Interviewer: The target is a YbjN domain-containing protein from an Acidimicrobiaceae bacterium: MFHHETHVLPAPQEDHARFHEHLMRRNRDLVGAAFCIGEEDAVLLVGAVPATTVDDAELDRILGTVWTAIERCFRPALRIGFASRFMG

The starting nanobody, numbered sequentially, is: QVQLVESGGGLAQAGGSLRLSCAASGRISDNYAYAWFRQPPGKEREFVAAGAESLRIEYYADSVKGRFTISRDNAKNTVYLQMNSLKPEDTAVYYCAAFEYGSARGGRGKSYWGQGTQVTVSS

This is the structural model for those sequences.
């Protein structure tokens, strides 16, 4: 298996429960990847595919999934777990 | 049109190091990913490492994790593969590739491949 892991965000500064609920609800919309909590409570996006299938097309698909997940989930998550940074 | 040329292959001893380079002759934008693949003698081509700098991604096959490092020098339009702690099983022709990524495109982006550079690791 090829396991891929992408660092998305550090641990939230506030509203931990809402922050994690948001990410868990977004997991339902993902195919072949999932948000999870990693070391030091960092938010990771993880997935796995058979190693023998990894060619340029499969990497394109994986990176596209990761790109889309970040584009759709990142800013709303920031507004929840890092809301005090926007009080400027 | 992008052309990729690998260099830096050759003969190494087990435990040694080599650095492969992949120079691009055309412009590669920030939305391209880069990767290294290898084909061992008598075997199918297999994934080694990939990077996408705009996503801050570096992926590695389990067999090379901790020993190999992929990197890019945007000023030189060049991708590198630093190979440390080489083993005889790393013997292969190494290919670099560049491709545009995005799941919304259904994999329709252009892929560019180099011609390959031989790496041989003796015991």
């Amino acid at each position: 298996m090829f396991h891929h892991e992408t660092h998305v965000l550090p641990a939230p500064q506030e509203d931990h429960a809402r922050f994690h609920e948001h990410l868990m609800r977004r997991n339902r919309d993902l195919v072949g990847a999932a948000f999870c909590i990693g070391e030091e409570d960092a938010v990771l996006l993880v997935g796995a595919v058979p190693a023998t299938t990894v060619d340029d097309a499969e990497l394109d698909r994986i990176l596209g999934t990761v790109w889309t997940a970040i584009e759709r989930c990142f800013r709303p998550a920031l507004r929840i777990g890092f809301a005090s940074r926007f009080m400027g | 049109q992008v052309q990729l040329v690998e260099s830096g292959g050759g003969l190494a001893q087990a435990g040694g190091s080599l650095r492969l380079s992949c120079a691009a002759s055309g412009r590669i934008s920030d939305n391209y990913a880069y990767a290294w693949f290898r084909q061992p003698p008598g075997k199918e081509r297999e994934f080694v490492a990939a990077g996408a700098e705009s996503l801050r991604i570096e992926y590695y096959a389990d067999s090379v994790k901790g020993r190999f490092t992929i990197s890019r020098d945007n000023a030189k339009n060049t991708v590198y593969l630093q190979m440390n702690s080489l083993k005889p099983e790393d013997t292969a022709v190494y290919y670099c590739a560049a491709f545009e990524y995005g799941s919304a495109r259904g994999g329709r982006g252009k892929s560019y491949w180099g011609q390959g550079t031989q790496v041989t690791v003796s015991s």

Designer: All structures and binding effects here are computed, not measured.

Interviewer: The first mutant makes A52L, L55I and I57V in the binder's CDR2, where Ala52 touches target Leu63, Leu55 target Trp67, and Ile57 target Thr6 and Leu63. True or false: predicted affinity rises.

Designer: False; it falls sharply. No reliable complex emerges, and the three effects cannot be separated.

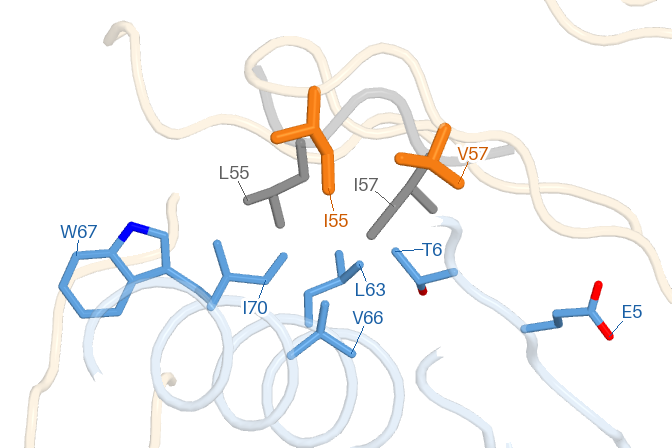
I57V and L55I overlaid on the earlier pose near target Thr6, Leu63 and Trp67, with old side chains gray, new ones orange and target residues blue. Here and below, any dashes link polar atoms that lie close in one sampled model; the text counts only contacts that most of the models share.

Interviewer: Next come A52V, F99S and G107L. Ala52 meets target Leu63; in CDR3, Phe99 covers target Leu59, Asp60 and Leu63, while Gly107 grazes Asp60. Stronger binder or weaker?

Designer: Much weaker, by prediction, with no dependable pose. Losing Phe99's ring could uncover the target's leucines, but that substitution is not isolated.

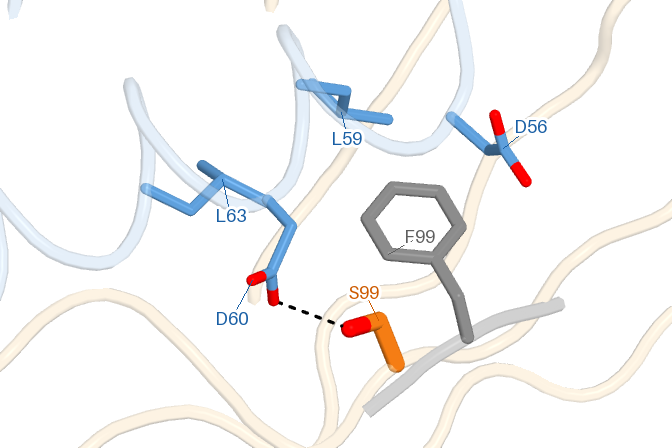
F99S with target Asp56, Leu59, Asp60 and Leu63.

Interviewer: In CDR1, Ala33 just reaches target Leu63. Does A33V strengthen or weaken the complex?

Designer: It strengthens the modelled complex and becomes the running best. Val33 rests against Leu63, its extra methyls probably filling a hydrophobic gap. Framework Glu46 and Phe47 gain contacts with target Ala51, though binder Phe37, Ala52 and Ile57 each lose a contact.

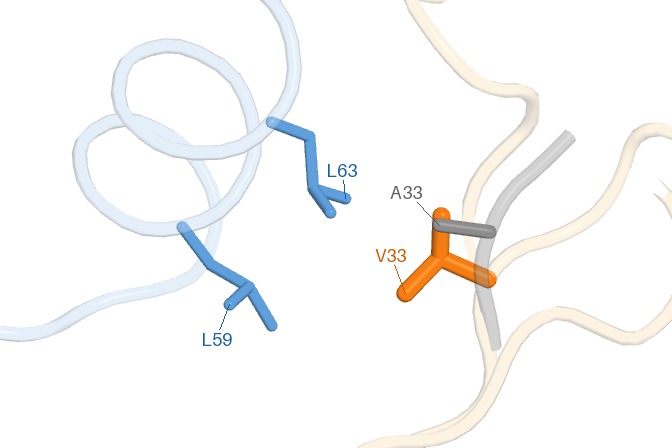
A33V with target Leu59 and Leu63.

Interviewer: CDR2's Ser54 has no lasting target contact. Following S54L, how does binding compare?

Designer: Predicted binding is comparable, so serine stays. The leucine finds no partner either, although binder Val33 now reaches target Leu59.

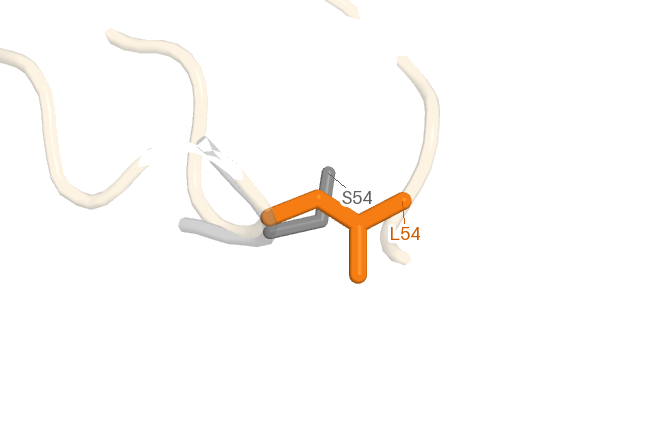
S54L, with no target residue close enough to draw.

Interviewer: CDR3's Arg108 forms a salt bridge with target Asp56 and touches Ala57 and Asp60. Would R108H make binding worse or better?

Designer: Neither, in the prediction, and arginine stays. Histidine lies against all three residues without the salt bridge, suggesting that coverage matters more than charge here.

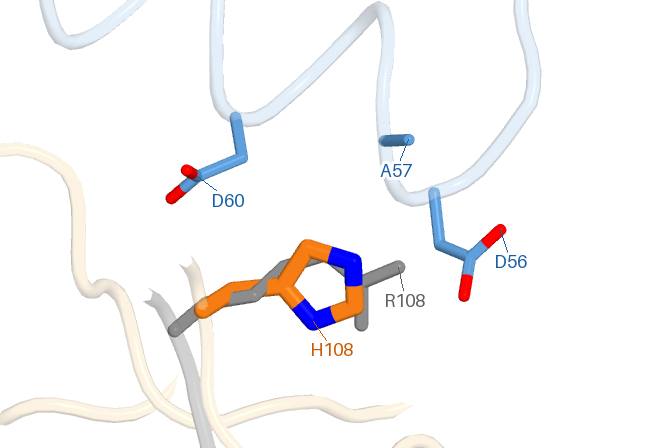
R108H with target Asp56, Ala57 and Asp60.

Interviewer: Now Y101F, G102R and S103P, in CDR3. Tyr101 touches target Leu63 and Gly64 and hydrogen-bonds to Leu63's backbone. Gly102's backbone bonds to target Asp60, and Ser103 currently has no regular partner. Where does this mutant stand?

Designer: Ahead in predicted binding, so all three join A33V in the running best. Both hydrogen bonds go, and Arg102 makes no persistent contact, but Phe101 keeps Leu63 and Gly64 and joins Pro103 against target Trp67. Binder Val33, Glu44 and Ala52 also gain contacts. Covering the tryptophan's broad ring plausibly helps, though no single substitution can take credit.

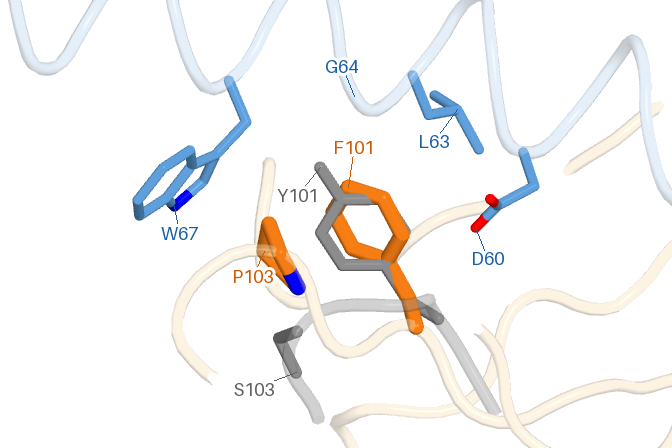
Y101F and S103P with target Asp60, Leu63, Gly64 and Trp67.

Interviewer: CDR1's Asp30 makes no sustained target contact. True or false: D30S boosts affinity.

Designer: False; computed affinity stays level, and aspartate remains. Serine is equally unengaged, which probably explains it.

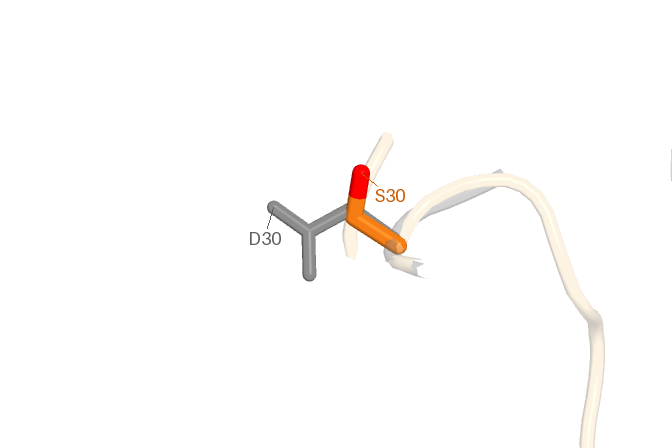
D30S, with no target residue within drawing range.

Interviewer: Take A52G, F99P and S111R. Ala52 touches target Leu63, Phe99 now spans target Asp56, Leu59 and Asp60, and CDR3's Ser111 hydrogen-bonds to Asp56. A stronger binder or a weaker one?

Designer: The prediction is far weaker, with no credible docking. Proline removes a ring and constrains the backbone, while arginine may be too long to replace serine. Any of the three could be responsible.

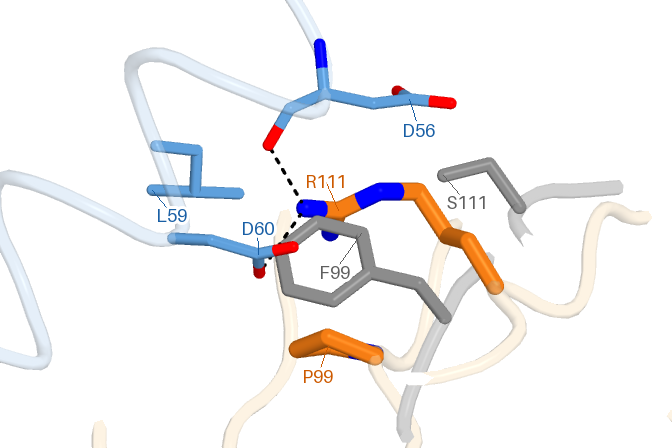
S111R and F99P with target Asp56, Leu59 and Asp60.

Interviewer: Ile57 sits against target Thr6 and Leu63, Phe101 against Leu63, Gly64 and Trp67, and Ser111 against Asp56. Do I57L, F101I and S111D strengthen or weaken the complex?

Designer: They greatly weaken the predicted complex, leaving its arrangement uncertain. Aspartate might repel target Asp56, but the reshaped hydrophobic side chains could matter just as much.

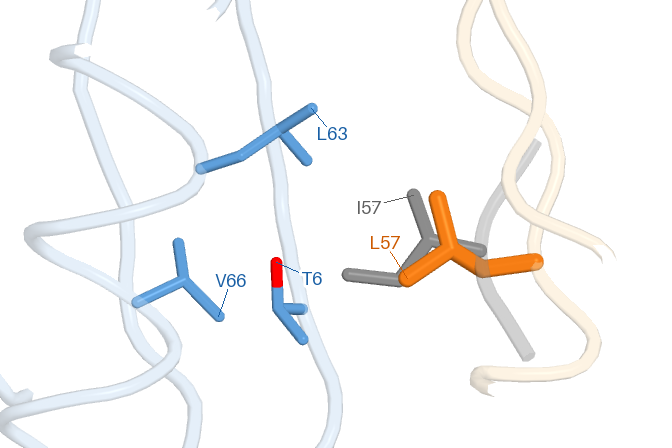
I57L overlaid on the earlier pose near target Thr6, Leu63 and Val66.

Interviewer: Ser54 still lacks a partner. Following S54L on the current running best, how does binding compare?

Designer: It is expected to be similar, so the substitution is left out. Leu54 now reaches target Trp67, but binder Ala104 loses that contact, apparently an even trade.

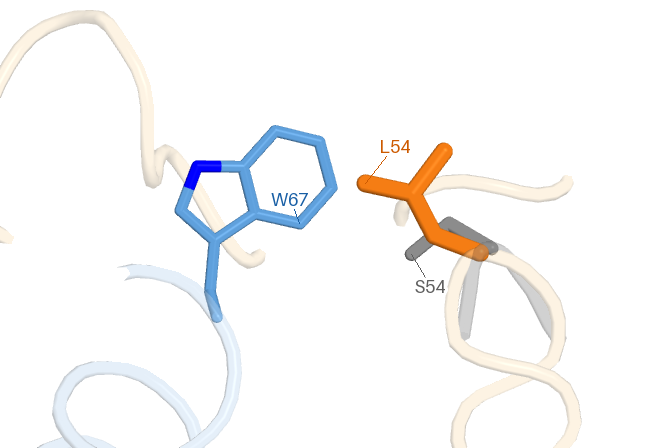
S54L with target Trp67.

Interviewer: Val33 touches target Leu59 and Leu63, CDR1's Ala35 skims Leu59, and Ile57 meets Thr6 and Leu63. Would V33I, A35F and I57Y make binding worse or better?

Designer: Far worse, as modelled, with no trustworthy pose. All three add bulk, so together they may overcrowd the space around those leucines.

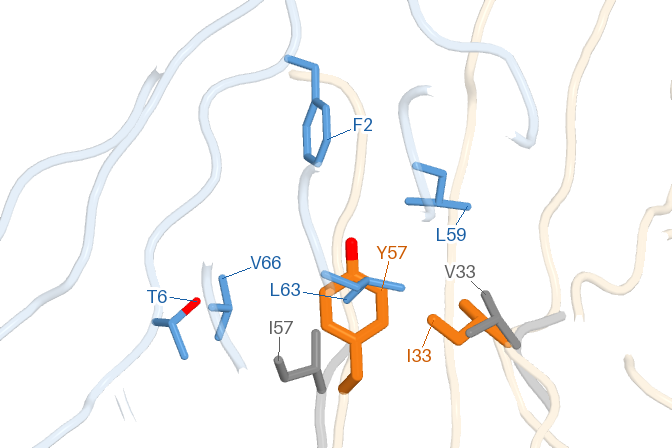
I57Y and V33I overlaid on the earlier pose near target Phe2, Thr6, Leu59 and Leu63.

Interviewer: CDR3's Ala104 leans on target Trp67. Where does A104L stand?

Designer: Level in predicted binding, so alanine stays. Leucine touches the same tryptophan, and its extra length seems to add little.

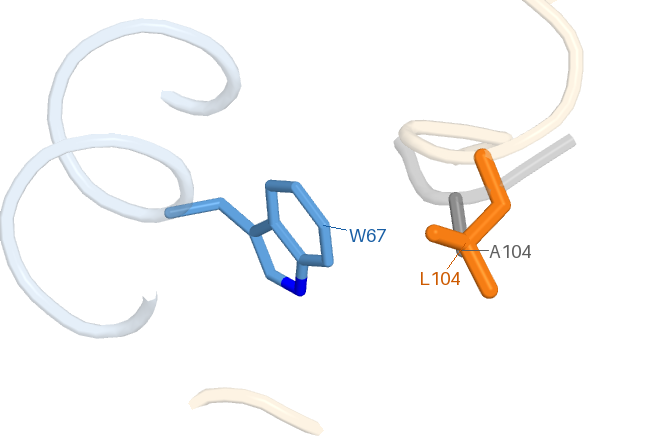
A104L with target Trp67.

Interviewer: CDR2's Tyr59 contacts target Phe2, His4 and Leu63 and hydrogen-bonds to Thr6. Phe99 covers target Asp56, Leu59 and Asp60, and Pro103 touches Trp67. True or false: Y59V, F99L and P103M raise affinity.

Designer: False; predicted affinity drops steeply, and no convincing complex forms. Two aromatic rings disappear at once, a plausible cause, though the proline's loss may contribute.

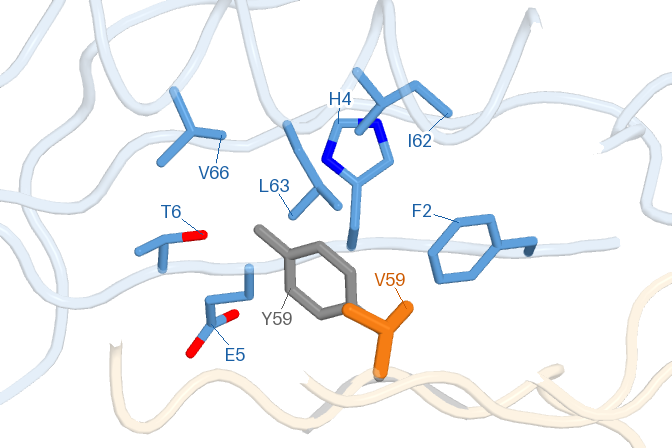
Y59V overlaid on the earlier pose near target Phe2, His4, Thr6 and Leu63.

Interviewer: Leu55 now rests on target Leu63. Is the L55D mutant stronger or weaker?

Designer: Much weaker in the prediction, without a reliable pose. Aspartate probably pays a penalty for shedding water beside a hydrophobic surface that cannot balance its charge.

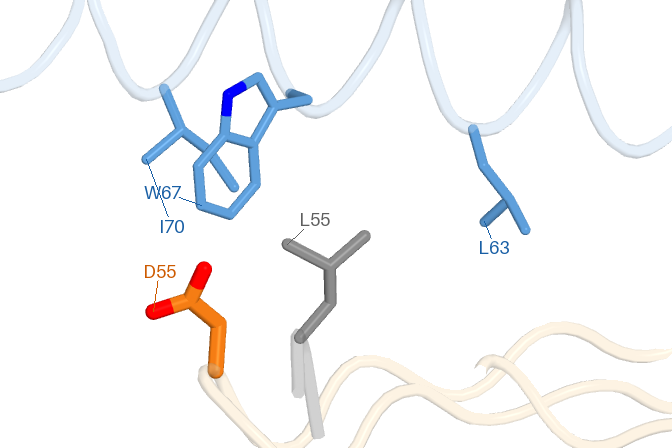
L55D with target Leu63, Trp67 and Ile70.

Interviewer: Does Y59V alone, replacing the ring that meets target Phe2, His4, Thr6 and Leu63, strengthen or weaken the complex?

Designer: It weakens the modelled complex severely. Valine keeps only Phe2, while binder Val33 loses target Leu59, and binder Ala52 and Ile57 lose Leu63. The tyrosine apparently bridges the target's strand and helix, seating its neighbours too.

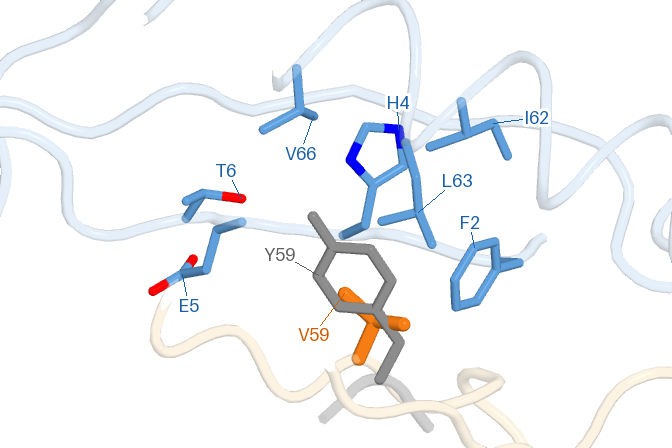
Y59V with target Phe2, His4, Thr6 and Leu63.

Interviewer: Val33 touches target Leu59 and Leu63. Phe99 covers target Asp56, Leu59 and Asp60, and Arg108 covers Asp56, Ala57 and Asp60, with its salt bridge. Following V33T, F99W and R108F, how does binding compare?

Designer: Comparably, by prediction, so none is kept. Thr33 retains only Leu63, Trp99 keeps its position's contacts and adds a hydrogen bond to Asp60, and Phe108 covers the same residues without the salt bridge. Gains and losses may cancel.

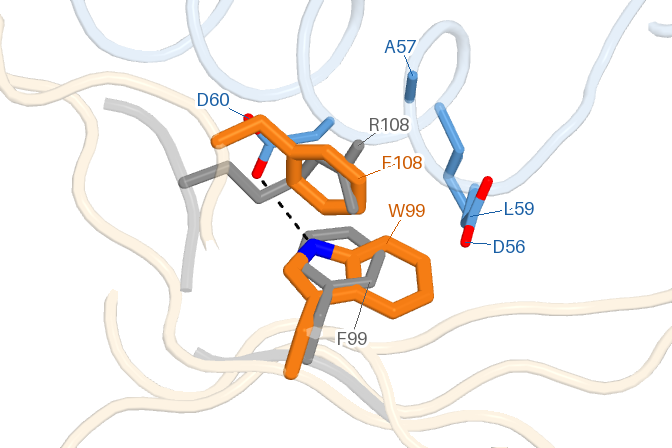
F99W and R108F with target Asp56, Ala57, Leu59 and Asp60.

Interviewer: Which design is best overall?

Designer: The one carrying A33V, Y101F, G102R and S103P. Its predicted binding is far better than the start's, with moderate confidence in the interface. Its sequence is: QVQLVESGGGLAQAGGSLRLSCAASGRISDNYVYAWFRQPPGKEREFVAAGAESLRIEYYADSVKGRFTISRDNAKNTVYLQMNSLKPEDTAVYYCAAFEFRPARGGRGKSYWGQGTQVTVSS

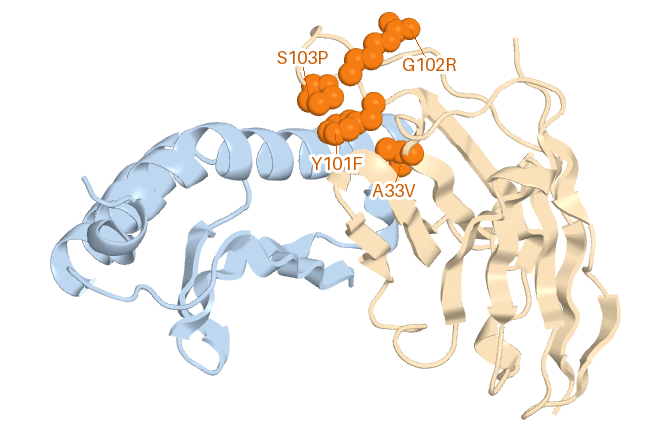
The final complex, target pale blue and binder pale orange, with side chains that differ from the start as orange spheres.

Interviewer: What does this target want from a binder?

Designer: The predictions favor hydrophobic cover for its helical Leu59, Leu63 and Trp67. On the binder, that means valine over alanine at 33, a nonpolar Leu55, and Tyr59 reaching across to the target's first strand. Binder Phe101 and Pro103, introduced with Arg102, cover Trp67, while framework Phe47 and Asp62 hold the region around the target's N-terminus.

Near target Asp56 and Asp60, they favor an aromatic at binder position 99 and tolerate several large side chains at 108, with no salt bridge required. Substitutions tried at binder positions 30, 54 and 104 make little difference.

They argue against aspartate at 55 and shrinking Tyr59 to valine. Replacing binder Ala52, Ile57 or Ser111, or removing the ring at 99, also looks risky, though that evidence comes only from combined substitutions.